Q: The target is a bacterial LL-diaminopimelate aminotransferase: MTQCGAAAIFTPEGQSQVRQHIDYYLENARTILDWAHRTGLKAYGGEDSPYVWLQTPDGCGSWEFFDRMLNEAGVVCTPGVGFGPCGEGYVRLTAFNTHDATREAMEQLAGLSL

The starting nanobody, numbered sequentially, is: QVQLQESGGGLVQAGGSLRLSCAASAADLDLEYMGWYRQAPGKERAAAAAAFGGGTTAAADSVKGRFTISRDNAKNTVYLQMNSLKPEDTAVYYCAAAGAGSLLRLYWGQGTQVTVSS

Co-folded model of the target and the binder:
């Protein structure tokens, strides 16, 4: 990131434009975080990046929860074990989507048995 | 639109090997996830192996060490090398894929039968 957008970052307008793009996706991250809070699952991230890390339910590993989210709710996440042993017990959800697609995915997650 | 074409299934004796292939055709060719599910008779479909952008892969414990997923991004093709096959691996194997923005539409192939005889 050191050389990316250096000239554009000089100006308030350039910084505002970058923030507006990220803010769109960060609104989706807040929607995901709200869903996690309502269901009682711990969630992290989504403040400086449009990725939300979701702690899996008790007794459920990252692979198993990835499988359940996809099979039961049709929502794709990345199982944390794919990033290494430290990722066990988590899945990563992306907020890089439209607001409508994010809302639809959260509605689909209502069918998930927790 | 993404269409998935599976191949490589068939009948094999226990201890044998098969290699499944799944080629994706997509307008933008921007697939973050490609993977394999399987559904054994009378069972729910379950994830066997998954490959993600950037080279990340994962697999179910029941197939670790025996199945290897790999991906050729130039061809948008995912492979499942299945070694040391057991009768309990008998299932319909489905290719699955999803584009960037993993909360988007999930695409499924038609499935290919793998039958492992004892």
């Amino acid at each position: 990131m050191t050389q990316c957008g250096a000239a554009a970052i000089f100006t308030p307008e350039g910084q505002s434009q970058v923030r507006q793009h990220i803010d769109y996706y960060l609104e989706n991250a807040r929607t995901i975080l709200d869903w996690a809070h309502r269901t009682g699952l711990k969630a992290y991230g989504g403040e400086d990046s449009p990725y939300v890390w979701l702690q899996t339910p008790d007794g459920c590993g990252s692979w198993e929860f990835f499988d359940r989210m996809l099979n039961e709710a049709g929502v794709v996440c990345t199982p944390g074990v794919g990033f290494g042993p430290c990722g066990e017990g988590y899945v990563r959800l992306t907020a890089f989507n439209t607001h409508d697609a994010t809302r639809e995915a959260m509605e689909q997650l209502a069918g998930l048995s927790l | 639109q993404v269409q998935l074409q599976e191949s490589g299934g068939g009948l094999v004796q226990a201890g044998g090997s098969l290699r499944l292939s799944c080629a994706a055709s997509a307008a933008d060719l921007d697939l973050e996830y490609m993977g394999w599910y399987r559904q054994a008779p009378g069972k729910e479909r379950a994830a066997a192996a998954a490959a993600f952008g950037g080279g990340t892969t994962a697999a179910a414990d029941s197939v670790k060490g025996r199945f290897t997923i790999s991906r050729d991004n130039a061809k948008n093709t995912v492979y499942l090398q299945m070694n040391s096959l057991k009768p309990e691996d008998t299932a319909v194997y489905y290719c699955a894929a999803a584009g960037a923005g993993s909360l988007l539409r999930l695409y499924w192939g038609q499935g290919t039968q793998v039958t492992v005889s004892s």

A: All structures and binding effects here are computed estimates that experiments would have to confirm.

Q: Assume the nanobody gets Tyr33→Lys + Ser102→Asp + Leu106→Lys. Is binding predicted to drop?

A: Yes, it is. In CDR1, Tyr33 lies against the target's Phe66, Leu70 and Val76, whereas lysine meets Val76 and Thr78. In CDR3, Asp102 only grazes the target and Lys106 retains target Leu70. Charges beside this greasy surface may be the cost, which a new salt bridge from nanobody Glu32 to target Arg92 does not offset.

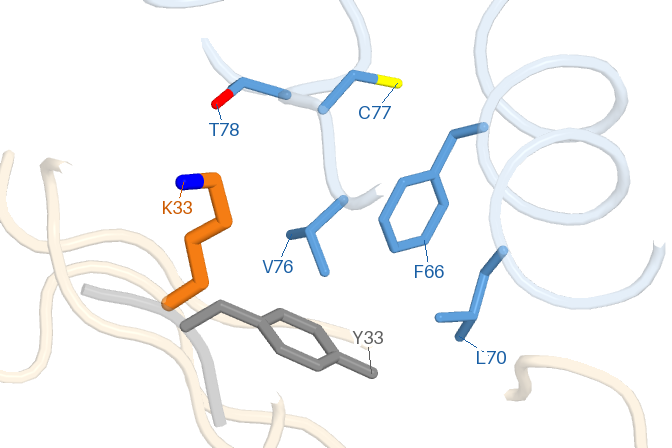
Tyr33→Lys near target Phe66, Leu70, Val76 and Thr78, with the old side chain gray, the new one orange and target residues blue. The close-ups each come from a single predicted structure, whose polar contacts are dashed; the description keeps to bonds found in a majority of the models.

Q: Good or bad for binding: Ser102→Ile?

A: Neither, by prediction. Serine has no lasting contact, while isoleucine reaches the target's Ile32, Val75, Thr94 and Ala105. Framework Ala47 loses its backbone hydrogen bond to target Asp67, perhaps cancelling the gain. The starting design remains the parent.

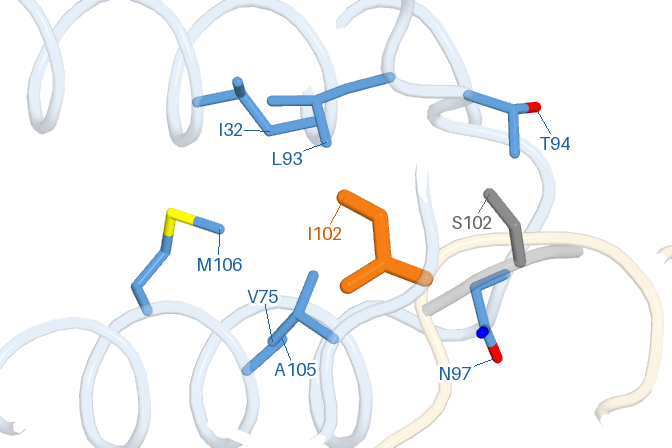
Ser102→Ile with target Ile32, Val75, Thr94 and Ala105.

Q: Is the Arg105→Leu mutant predicted to improve on the parent?

A: Yes, a predicted improvement, and it becomes the parent. Neither side chain at this CDR3 position holds a steady contact, though Phe52 in CDR2 picks up target Cys77. The contacts do not really explain the gain; an indirect effect on the loop's shape is possible.

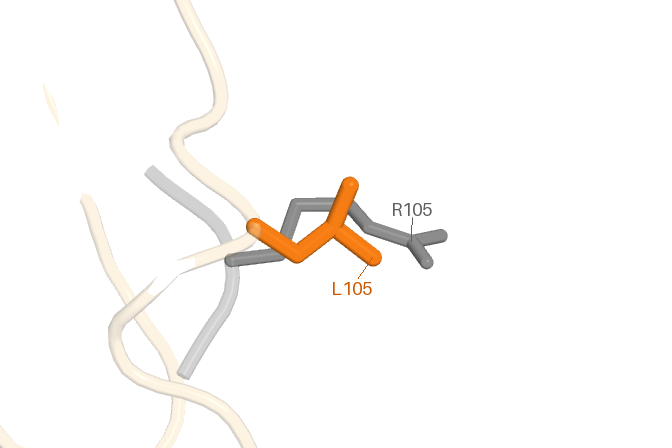
Arg105→Leu, with no target residue near enough to draw.

Q: Suppose we introduce Ala58→Leu + Ala59→Tyr + Leu104→Thr. Is binding expected to fall?

A: Yes, it's expected to fall. In CDR2, Leu58 extends from target Trp63 to Pro79, Val81 and Gly82, while position 59 still only brushes Trp63. In CDR3, Leu104 rests on a target helix at Glu104, Ala105 and Gln108, which the shorter, polar threonine scarcely reaches. That loss is a plausible cause, though it isn't isolated.

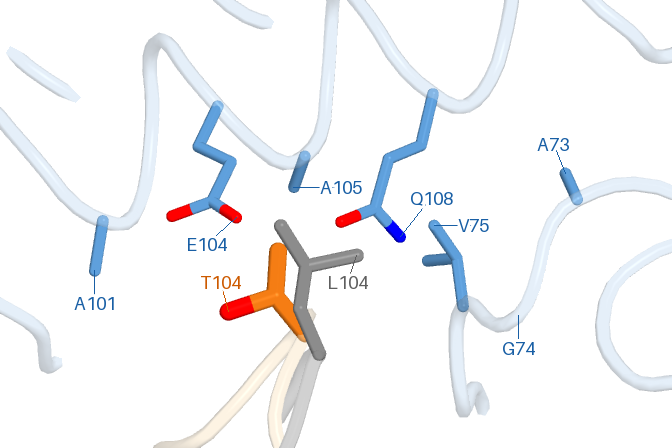
Leu104→Thr beside target Ala101, Glu104, Ala105 and Gln108.

Q: Is Tyr33→Phe + Gly101→Gln good or bad for binding?

A: Bad, in the model. Phe33 keeps target Phe66 but lets go of Val76. Gln101 in CDR3 skims target Phe96 and Asn97 much as glycine does, so it may cost flexibility for little return. Either mutation could be responsible.

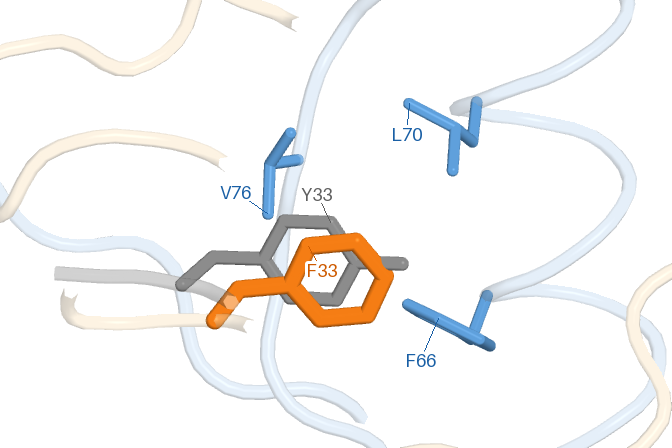
Tyr33→Phe with target Phe66, Leu70 and Val76.

Q: Would Ala58→Asp + Gly101→Ser be predicted to beat the parent?

A: No, it's a predicted step backward. Ser101 gains a backbone hydrogen bond to target Asn97. Asp58 sits against target Trp63 as alanine does, but a carboxylate probably pays to shed water in such nonpolar surroundings.

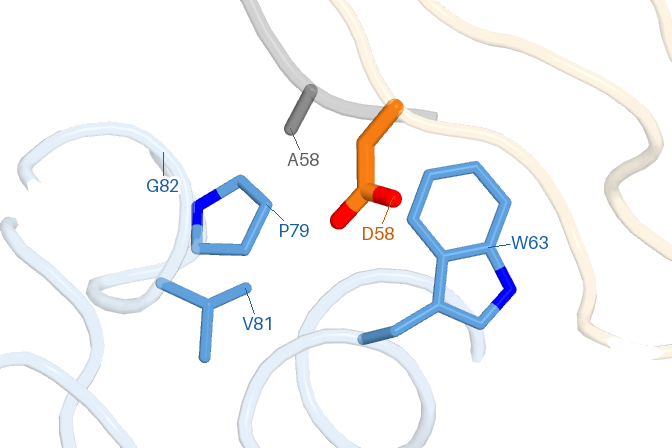
Ala58→Asp with target Trp63, Pro79, Val81 and Gly82.

Q: Assume Tyr33→Phe + Leu106→Pro. Does predicted binding drop?

A: Yes, it drops. This time Phe33 keeps both target Phe66 and Val76, and Pro106 adds Val76 to leucine's contact with Leu70. Phe52 slips off target Cys77, but the contacts offer no clear explanation. The missing hydroxyl or proline's constrained backbone might matter.

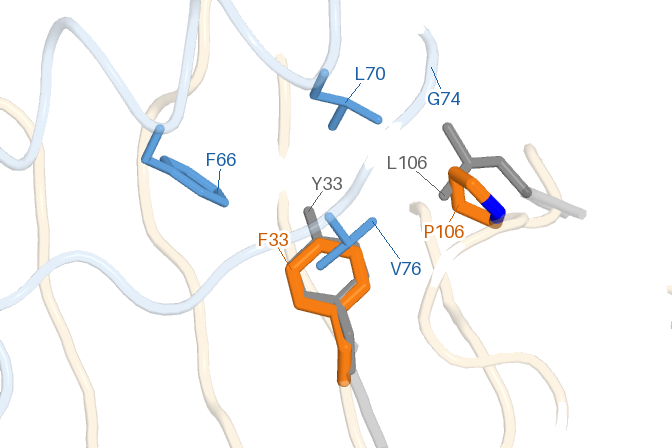
Tyr33→Phe + Leu106→Pro with target Phe66, Leu70, Gly74 and Val76.

Q: Good or bad: Phe52→Trp + Ala58→Leu + Leu103→Ser?

A: Neither; predicted binding is about level, so the parent stays. Trp52 preserves packing on target Phe66, Thr78 and Pro79 and, with an indole NH that phenylalanine lacks, hydrogen-bonds to the backbone of Cys77. Leu58 again broadens its contact. In CDR3, Ser103 gives up leucine's packing on target Thr94, so gains and losses may balance.

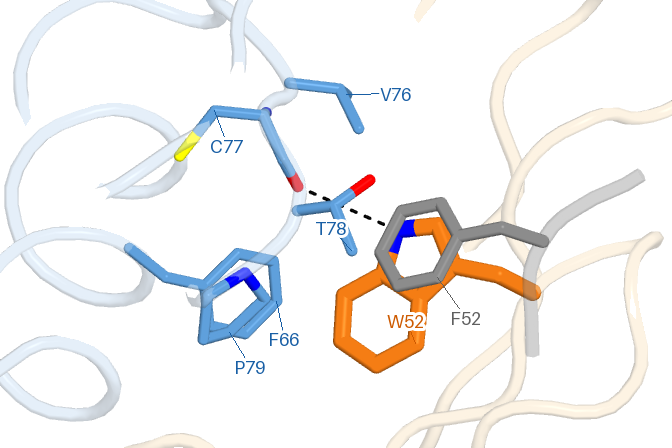
Phe52→Trp with target Phe66, Cys77, Thr78 and Pro79.

Q: Is Phe52→Leu + Leu104→Gly an improvement on the parent?

A: No, a large predicted step backward. Where Phe52 spans the target's Phe66, Cys77, Thr78 and Pro79, leucine holds only Thr78. Gly104 has no side chain to rest on the target helix. Removing hydrophobic bulk at both sites likely explains the size of the loss.

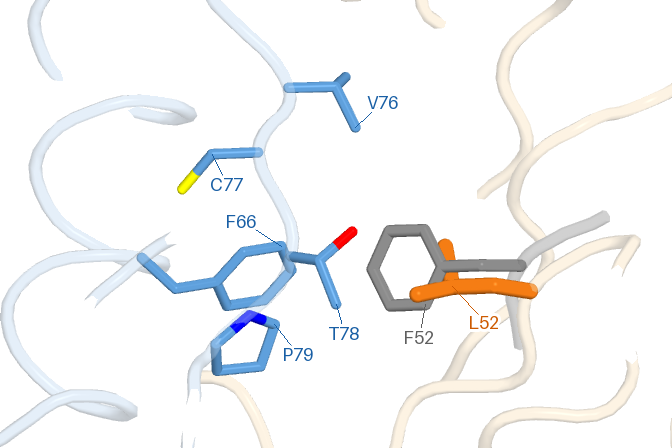
Phe52→Leu with target Phe66, Cys77, Thr78 and Pro79.

Q: If Ala50→Leu + Leu103→Phe + Leu104→Phe go in, is binding predicted to weaken?

A: Yes, it's predicted to weaken, despite broader contact. Leu50 in CDR2 adds target Pro79 to Trp63 and Phe66. Phe103 leaves target Thr94 for a patch including Val75, Asn97 and Ala105 and bonds backbone to backbone with Val76, while Phe104 keeps leucine's partners. Crowding is conceivable, but the contacts show no culprit.

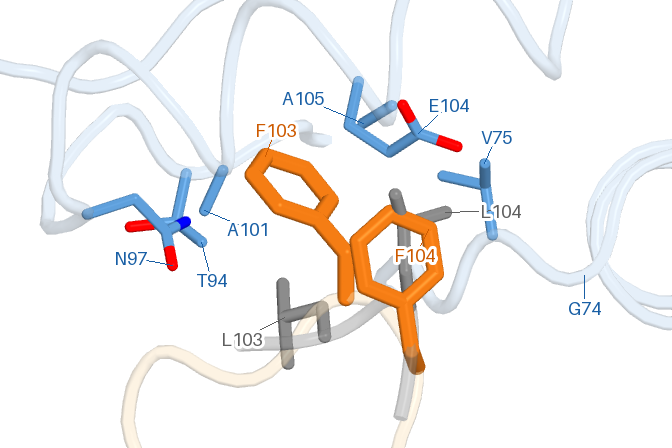
Leu103→Phe + Leu104→Phe with target Val75, Asn97, Ala101, Glu104 and Ala105.

Q: Is Tyr33→Phe alone good or bad for binding?

A: Bad, by prediction. The ring stays on target Phe66 but loses Val76, and Phe52 loses target Cys77. Only the hydroxyl is removed, so it appears useful, perhaps for seating the ring, although no hydrogen bond to the target is evident. This may also account for part of the earlier Phe33 losses.

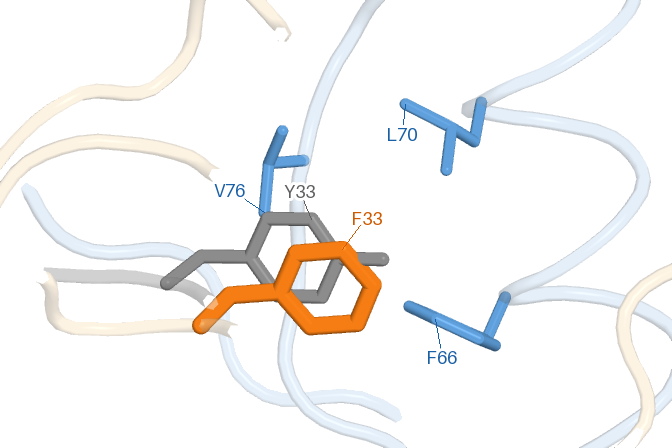
Tyr33→Phe beside target Phe66, Leu70 and Val76.

Q: Does Ala58→Leu by itself improve on the parent?

A: No, they're predicted to be roughly equal. Alanine touches only target Trp63, leucine also reaches Pro79, Val81 and Gly82, and nanobody Ala98 gains target Val76. The hydrophobic patch accommodates leucine, but the extra contact brings no clear benefit, and the parent is unchanged.

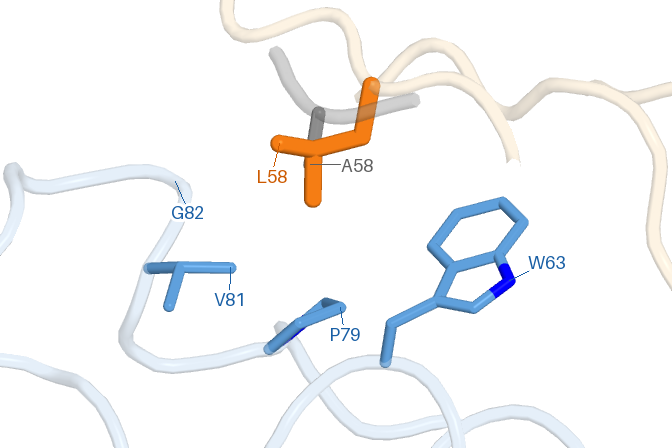
Ala58→Leu with target Trp63, Pro79, Val81 and Gly82.

Q: Assume Ala50→Met + Ser102→Gly + Leu104→Gly. Is a drop in binding predicted?

A: Yes, a steep one. Met50 meets the same target residues as alanine, Trp63 and Phe66. Gly102 and Gly104 form backbone hydrogen bonds with target Val76 and Gly74, respectively, but Leu104's packing on the helix disappears. That loss and a floppier CDR3 probably outweigh the new bonds, though Met50 may contribute.

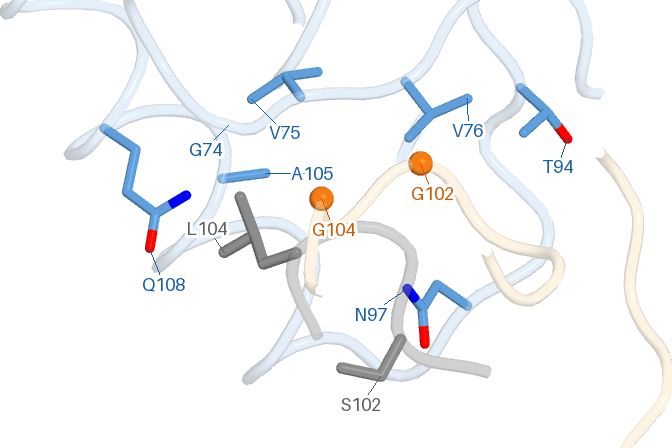
Leu104→Gly + Ser102→Gly with target Gly74, Val76, Asn97, Ala105 and Gln108.

Q: Good or bad for binding: Ala58→Asp + Ala100→Ile?

A: The prediction is bad. Position 100 in CDR3 makes no stable contact before or after, and Asp58 still meets only target Trp63. A second loss with aspartate here suggests the patch disfavors its charge, though it is accompanied by another mutation both times.

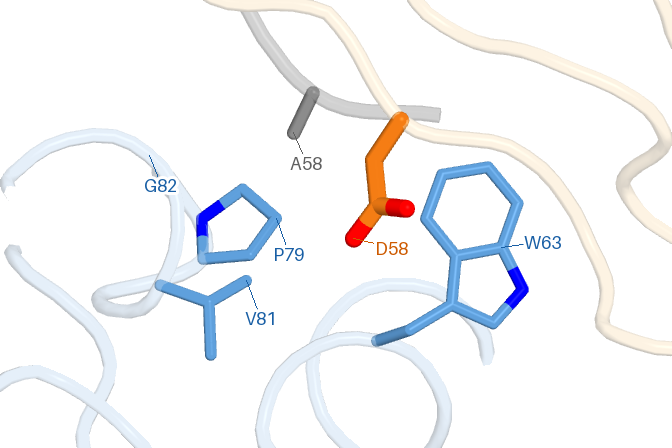
Ala58→Asp beside target Trp63, Pro79, Val81 and Gly82.

Q: Is Thr56→Ile + Ala58→Leu expected to do better than the parent?

A: Yes, a predicted improvement, and this mutant is the new parent. Ile56 in CDR2 touches target Gly82 and Phe83 as threonine does, but with a wholly nonpolar side chain. Leu58 covers the adjoining patch, and framework Arg45 gains a hydrogen bond to target Asn71. Since Leu58 alone is neutral, Ile56 seems to make the difference, possibly in partnership with it. Phe52 loses target Cys77 here too, so that contact appears dispensable.

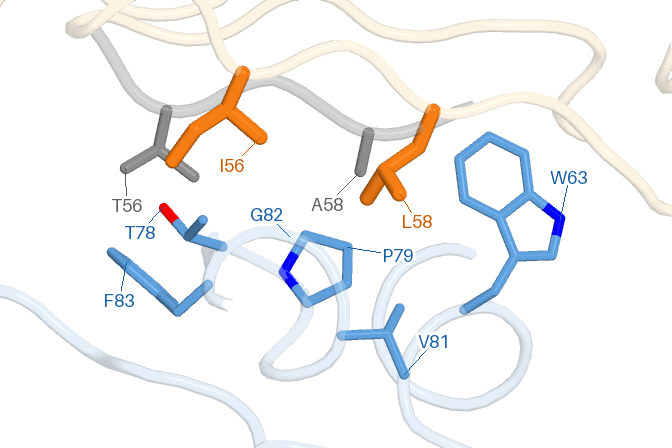
Thr56→Ile + Ala58→Leu with target Trp63, Pro79, Val81, Gly82 and Phe83.

Q: Suppose Phe52→Trp + Leu103→Ser + Leu106→Ala are added. Is binding predicted to drop?

A: No, it's predicted to rise, and all three are carried forward. Trp52 hydrogen-bonds to the backbone of target Cys77. Ser103 keeps a backbone bond to target Asn97 but surrenders leucine's packing and its backbone bond with Val76, which Leu104 now makes. Ala106 stays on target Leu70 and pairs with the backbone of Gly74, while Gly101 pairs with target Thr98.

Smaller side chains may let CDR3 settle closer to the target's backbone. Trp52 and Ser103 appear in an earlier neutral mutant, so Ala106 or the changed parent may be what tips the balance.

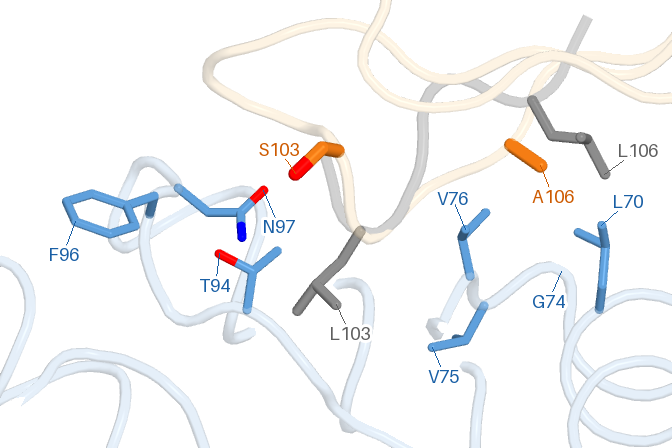
Leu103→Ser + Leu106→Ala with target Leu70, Gly74, Val76, Thr94 and Asn97.

Q: Is Leu58→Tyr + Leu104→Phe + Ala106→Val good or bad?

A: Very bad, by prediction. Tyr58 retains target Trp63 but abandons Pro79, Val81 and Gly82. Phe104 trades target Leu93 for Val75, Thr94 and Met106, and Val106 adds packing on Gly74 and Val76. Meanwhile, framework Tyr37 and Ala47 each lose a hydrogen bond to target Asp67. The added bulk may shift the nanobody out of its fit, though no single mutation can be blamed.

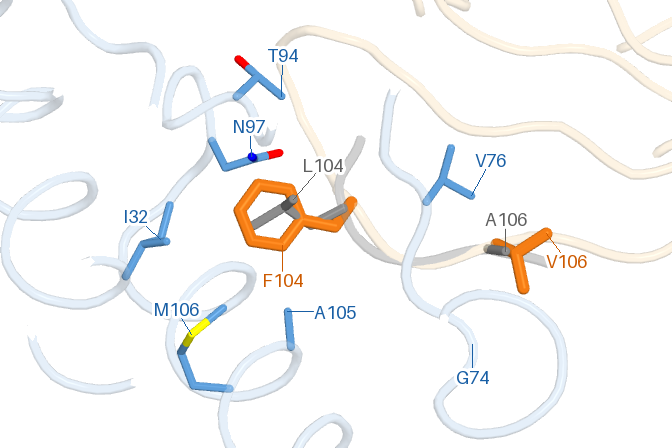
Leu104→Phe + Ala106→Val with target Gly74, Val76, Thr94, Asn97 and Met106.

Q: Is the Leu58→Pro mutant predicted to surpass the parent?

A: No, it's a large predicted step backward. Proline holds none of leucine's contacts with target Trp63, Pro79, Val81 and Gly82. Farther away, Tyr33 loses target Val76 and Tyr37 loosens its hold on target Asp67. Since even alanine serves at 58, proline probably does more than remove packing: lacking a backbone NH, it may distort the nanobody's strand.

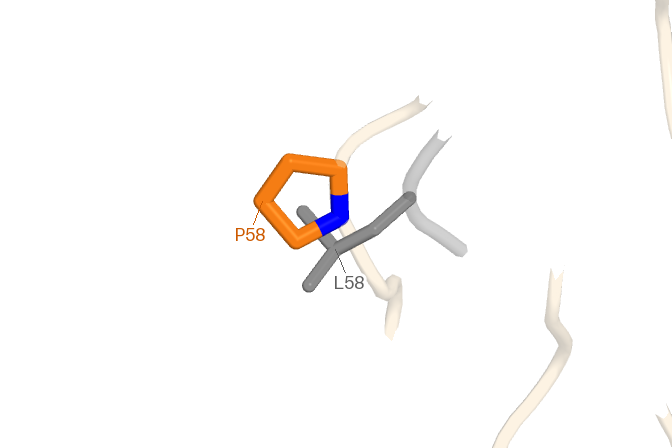
Leu58→Pro, with the old binder laid onto the new pose and no target residue near enough to draw.

Q: Which design comes out best overall?

A: The one carrying Phe52→Trp + Thr56→Ile + Ala58→Leu + Leu103→Ser + Arg105→Leu + Leu106→Ala. It has a confidently modelled interface and is predicted to bind far better than the start: QVQLQESGGGLVQAGGSLRLSCAASAADLDLEYMGWYRQAPGKERAAAAAAWGGGITLAADSVKGRFTISRDNAKNTVYLQMNSLKPEDTAVYYCAAAGAGSSLLAYWGQGTQVTVSS

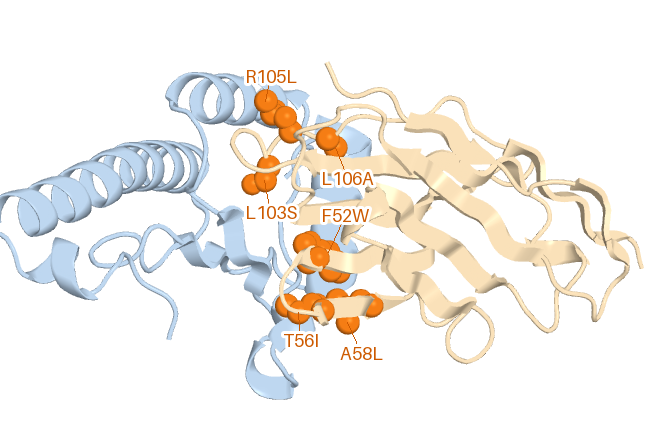
The final complex, with the target pale blue, the binder pale orange and side chains that differ from the start as orange spheres.

Q: What does this target want from a binder?

A: The predictions favor hydrophobic cover for the target's Trp63, Phe66, Leu70 and the stretch from Val76 to Phe83. On the nanobody, that means tyrosine at 33, a large aromatic at 52, and Ile56 beside Leu58. Framework Tyr37, Arg45 and Ala47 supply hydrogen bonds to target Asp67 and Asn71, with Ala50 and Ala60 against Trp63 and Trp108 against Leu70.

In CDR3, they favor small residues at 103 and 106 flanking leucines at 104 and 105, with backbone bonds to target Gly74, Val76, Asn97 and Thr98. Leu105, at first without a steady contact, ends up on the target helix at Ala101, Glu104 and Ala105.

They argue against Phe33 and Pro58, each unfavorable alone. Less certainly, because the evidence comes from combinations, they disfavor charges on the hydrophobic face, shrinking 52 or 104, and extra bulk at 50 or in the settled CDR3. More contact alone does not reliably improve predicted binding.